The starting design is a 64-residue minibinder that lies along its target, the 8-oxo-dGTP diphosphatase from Tindallia, mainly through its first helix.

Target sequence: MIHVTAAILRNESNKILIARRPPGKNLAGYWEFPGGKIEENESPEESLKRELKEEMNITVEVGKQLGETTHTYDTFTVHLMLYETALLSGDIQLKEHDRMAWVAAEELLDYLMAPADLPMIENLINTD

Starting design: SLPKSDEIALRVMVKVSRQIIRENRGEPEEEVWRKVMAYFPGKSDEVVRRARAAFEELFPELSQ

Binder I8, V12 and V16 cover a largely nonpolar patch comprising target L109, E122, I125 and N126. Binder K15 and K43 form salt bridges with target D110 and E122. Further along, binder Q19 and E23 hydrogen-bond to the target's M113 backbone and Y30, while binder Y39, on the second helix, rests on target L118 and P119.

All structures and binding outcomes here are computed, not measured. Mutations are always in the binder, and each variant is made from and compared with the best design so far, called the reference.

Problem. Would Q to A at position 19, with R to Q at position 22, strengthen the binder's grip?

Solution. Yes, predicted binding strengthens, and both mutations enter the reference. Q19 touched target L112, M113 and L118, whereas A19 sits against target P115. Position 22 makes no steady contact either way. The pose shifts, perhaps because alanine needs less room: binder K15 gives up its bonds to target E106 and D110 and reaches L118, while binder R11 settles on target L109.

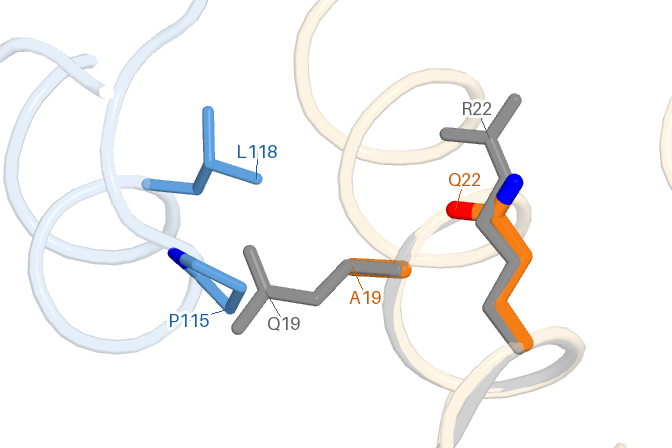
Q to A at position 19 and R to Q at position 22 near target P115 and L118, with the old binder laid onto the new pose (old side chains gray, new orange, target blue). Here and below, any dashes link polar atoms that lie close in one sampled model; the description keeps to bonds found in a majority of the models.

Problem. If we introduce V to I at position 12 and E to H at position 23, should we expect improvement?

Solution. No, expect a steep decline, with no reliable pose. V12 fitted against target L109 and E122, where isoleucine may crowd. In the shifted pose, E23 hydrogen-bonded to target H71 and touched Y73 and P115, a fit histidine may not reproduce.

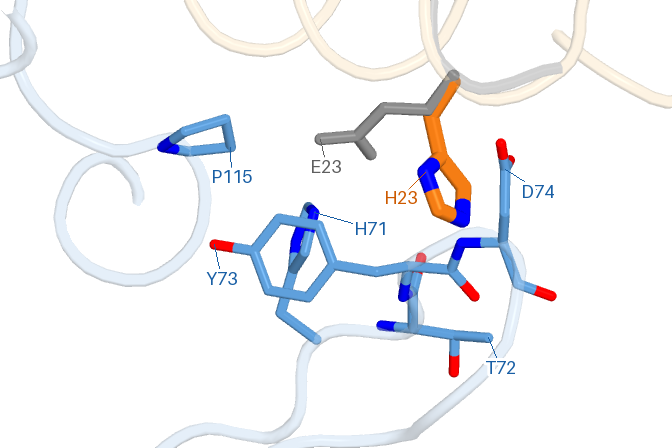
E to H at position 23, overlaid on the reference pose near target H71, Y73 and P115.

Problem. Does a variant with R to G at position 11 and V to A at position 16 gain or lose affinity?

Solution. It loses much of its predicted affinity and cannot be placed confidently. R11 lay on target L109 and paired with D110, while V16 covered target L118 and P119. Both replacements remove packing surface, and glycine may also loosen the helix.

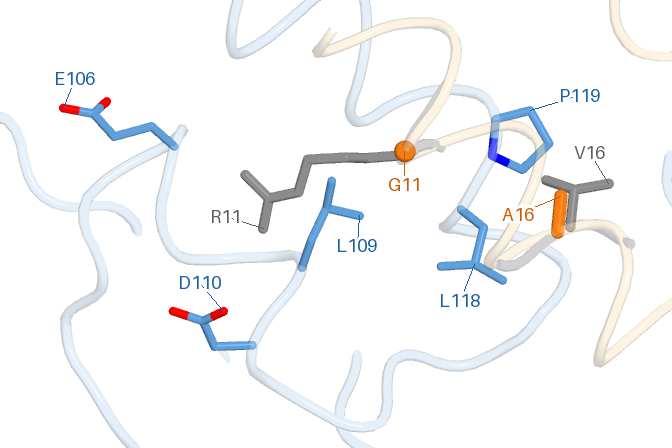
R to G at position 11 and V to A at position 16, overlaid on the reference pose near target L109, D110, L118 and P119.

Problem. What happens to binding with S to N at position 5 and E to R at position 23?

Solution. Predicted binding drops sharply, and the pose is uncertain. S5 only grazed target N126, so suspicion leans toward position 23, where a long, positive side chain replaces the hydrogen-bond partner of target H71.

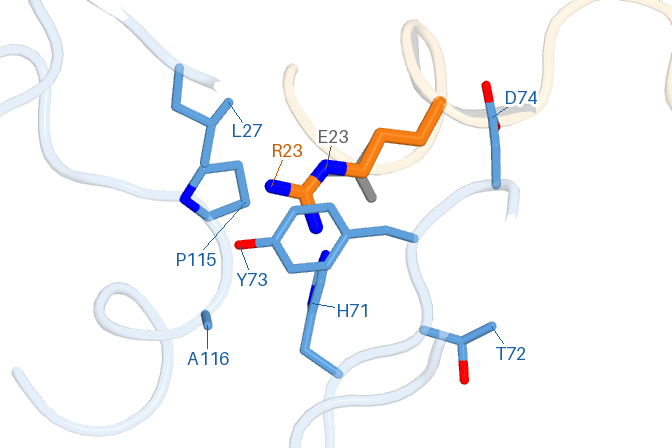
E to R at position 23, overlaid on the reference pose near target H71, Y73 and D74.

Problem. Would R to V at position 11, with A to G at position 19, tighten the grip?

Solution. No, the modelled grip is far weaker, with no dependable placement. Valine cannot make the salt bridge to target D110, and glycine lacks the methyl group that met target P115. Both also suit helices less well.

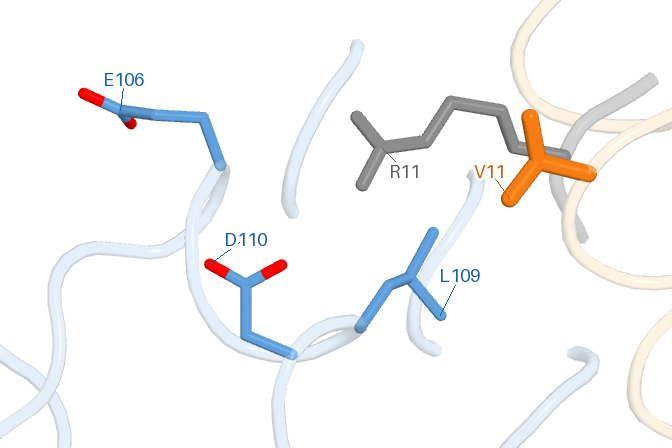
R to V at position 11, beside target E106, L109 and D110.

Problem. Should we expect improvement from Y to V at position 39 and K to R at position 43?

Solution. No, expect a large decline. R43 keeps the salt bridge to target E122. V39 still touches target P119 but loses the tyrosine's hydrogen bonds to H71 and the T70 backbone. That loss may matter when no new contact offsets it.

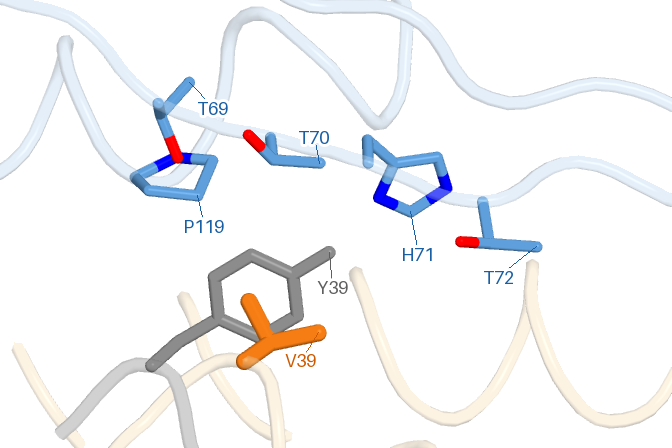
Y to V at position 39, beside target T70, H71 and P119.

Problem. Is affinity gained or lost with R to S at position 11 and Y to T at position 39?

Solution. Predicted affinity falls heavily, and no clear pose emerges. Both replacements are polar but probably too short to reach the old partners: target L109 and D110 for position 11, and T70 and H71 for position 39.

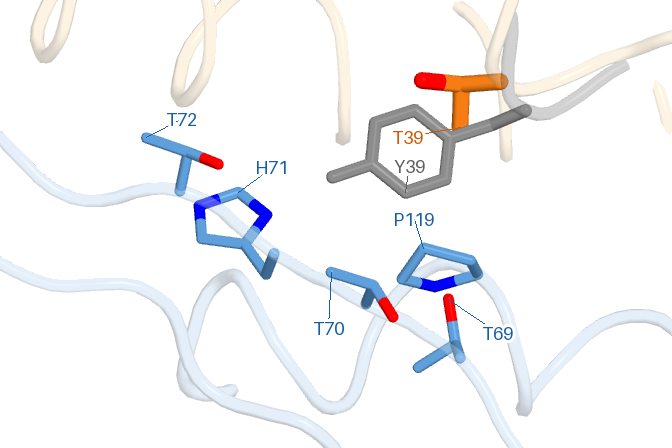
Y to T at position 39, overlaid on the reference pose near target T70, H71 and P119.

Problem. How does binding respond to K to L at position 15 and Y to S at position 39?

Solution. Computed binding decreases greatly, leaving the placement in doubt. K15 lay against target L109 and L118, where branched leucine may fit poorly despite being nonpolar. Serine also removes the ring that reached toward target T70 and H71, so the blame cannot be assigned.

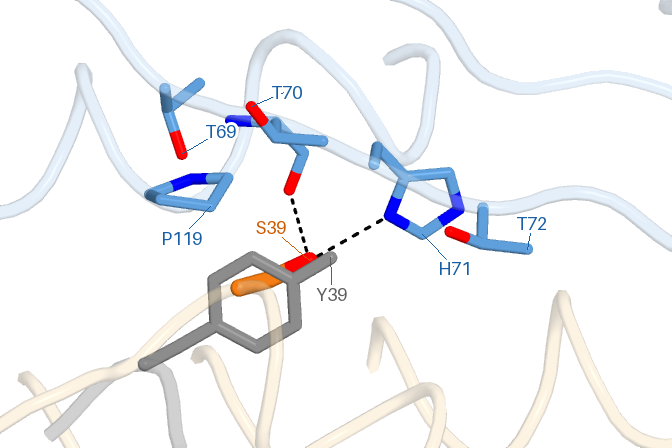
Y to S at position 39, beside target T70, H71 and P119.

Problem. Would K to A at position 15, with V to M at position 16, strengthen the hold?

Solution. Yes, the predicted hold is much stronger, and this becomes the reference. A15 keeps target L118 but leaves L109, while M16 covers target L118 and P119 as valine did. A small residue beside a flexible nonpolar one may let the helix seat better. Binder R11 now hydrogen-bonds to the target's E106 backbone, binder R18 meets target L112, and the binder's A19 backbone bonds to target Y30. Binder E23 leaves target H71.

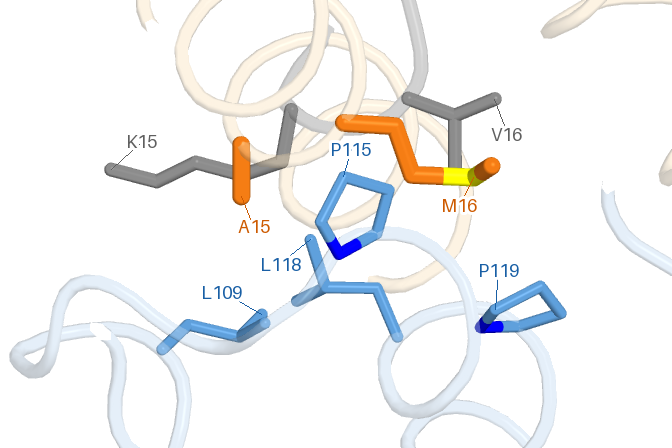
K to A at position 15 and V to M at position 16, beside target L109, L118 and P119.

Problem. If we introduce V to Y at position 12 and R to H at position 18, should the binder improve?

Solution. No, expect a severe decline and an unresolved pose. Tyrosine may be too large for the space between target L109 and E122, and histidine may fall short of target L112, which R18 touched.

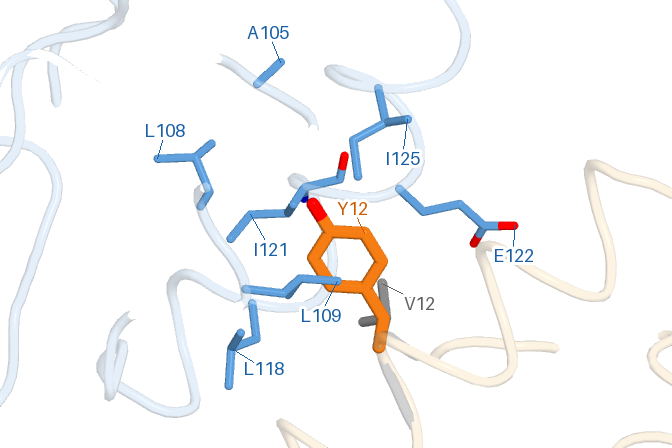
V to Y at position 12, overlaid on the reference pose near target L109, L118 and E122.

Problem. Does A to S at position 9, with A to G at position 15, gain or lose affinity?

Solution. It loses substantial predicted affinity. S9 adds a hydrogen bond to target E122, which alanine only brushed, but G15 loses the contact with target L118. Lost packing and a more flexible helix plausibly outweigh the new bond.

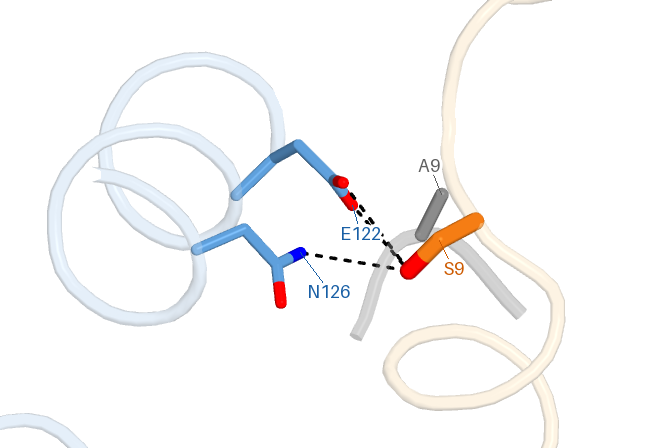
A to S at position 9, beside target E122 and N126.

Problem. What happens with A to S at position 19 and Y to M at position 39?

Solution. Modelled binding decreases markedly. S19 keeps its contacts with target Y30 and P115 and adds a hydrogen bond to the M113 backbone. However, M39 retains only target P119, dropping the bonds to T70 and H71, and binder I20 comes off target P115. The added bond apparently cannot compensate.

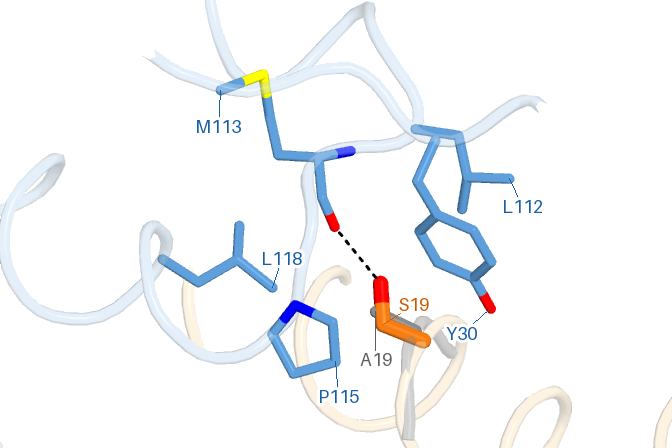
A to S at position 19, beside target Y30, M113 and P115.

Problem. Would M to L at position 16, with E to I at position 23, improve the grip?

Solution. No, the predicted grip weakens drastically, without a trustworthy pose. Leucine may not follow target L118 and P119 as flexible methionine does. E23 touched target L27 and bonded through its backbone to Y30, an arrangement that branched isoleucine might disturb.

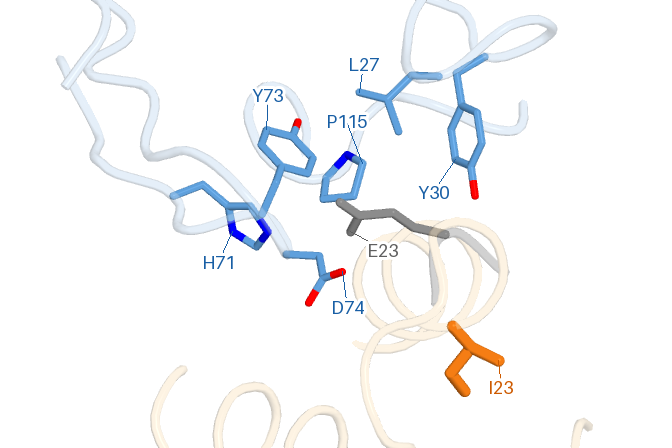
E to I at position 23, overlaid on the reference pose near target L27, Y30 and Y73.

Problem. Should R to K at position 18 and A to M at position 19 bring improvement?

Solution. No, expect a major decline, with the binder's position uncertain. Lysine keeps the charge of R18, which lay on target L112. Methionine is the larger change and may push the helix away from target P115 and Y30.

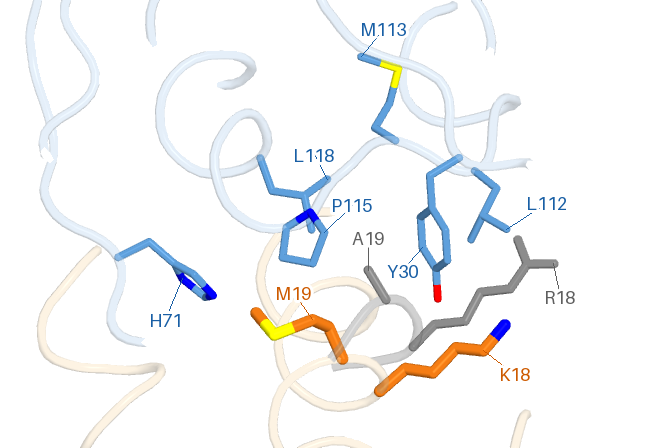
R to K at position 18 and A to M at position 19, beside target Y30, L112 and P115.

Problem. Does the variant with I to D at position 8 and Y to F at position 39 gain or lose affinity?

Solution. It suffers a large predicted loss. I8 packed against target E122 and I125, but D8 scarcely reaches them, and its charge may be repelled by E122. F39 touches target T70 and P119 but lacks the hydroxyl for hydrogen bonding.

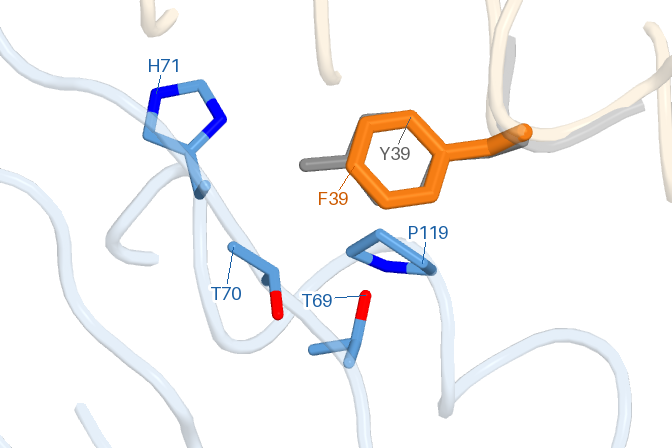
Y to F at position 39, beside target T70, H71 and P119.

Problem. What becomes of binding with R to D at position 11 and E to R at position 23?

Solution. Predicted binding plunges, and no convincing pose remains. Aspartate cannot replace arginine's hydrogen bond to the target's E106 backbone, and it brings negative charge to an acidic patch. R23 may also fit poorly where glutamate met target L27 and Y30.

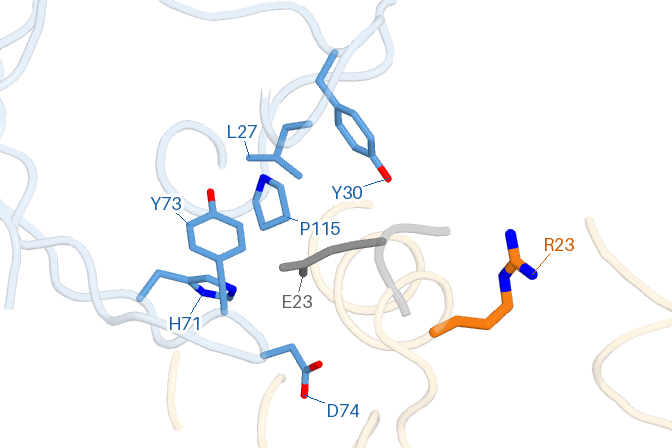
E to R at position 23, overlaid on the reference pose near target L27, Y30 and D74.

Problem. Would E to W at position 23, with Y to S at position 39, strengthen the grip?

Solution. Yes, predicted binding strengthens, and both mutations are kept. W23 retains the backbone bond to target Y30 and spreads across N26, L27, Y30 and Y73, where a broad ring plausibly suits the nonpolar and aromatic side chains. S39 keeps target P119, now joined by binder F40, but loses the bonds to T70 and H71, so these are not indispensable. Binder A15 and R18 leave target L118 and L112. Since S39 also appeared in a much poorer variant, tryptophan is the likelier source of the gain, though it is never tried alone.

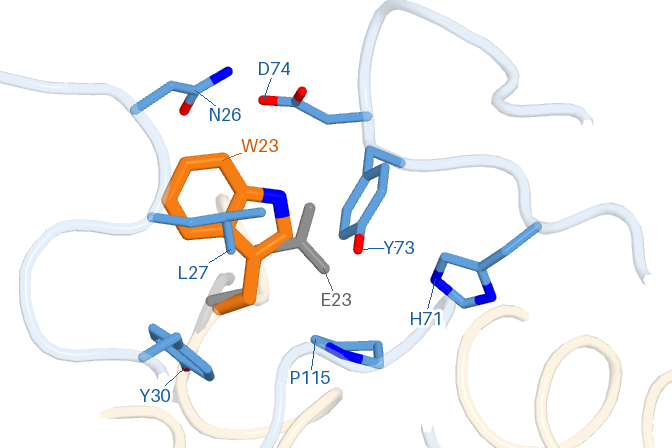
E to W at position 23, beside target N26, L27, Y30 and Y73.

This variant is the best overall, with a confidently modelled interface and far better predicted binding than the start.

Final design: SLPKSDEIALRVMVAMSRAIIQWNRGEPEEEVWRKVMASFPGKSDEVVRRARAAFEELFPELSQ

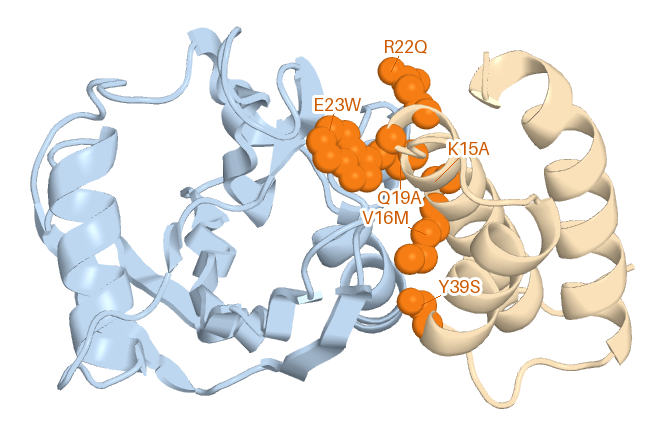
The whole final complex, with the target pale blue, the binder pale orange and side chains that differ from the start as orange spheres.

The predictions favor a closely seated first helix, although paired mutations leave each position's contribution an inference. Binder I8, V12, M16 and I20 supply nonpolar packing along target I125, E122, L109, L118, P119 and P115. Alanine suits binder positions 15 and 19, and a large aromatic at 23 suits the surface around target Y30 and Y73. Binder R11 and K43 provide long, positive side chains for the target's E106 backbone and E122, while binder S39 and F40 cover target P119.

The predictions disfavor replacing binder R11, putting glycine in the contact helix, adding bulk at 12 or 19, and placing an acid at 8. Shortening binder Y39 is tolerated only alongside W23, and an extra hydrogen bond does not make up for contacts lost elsewhere.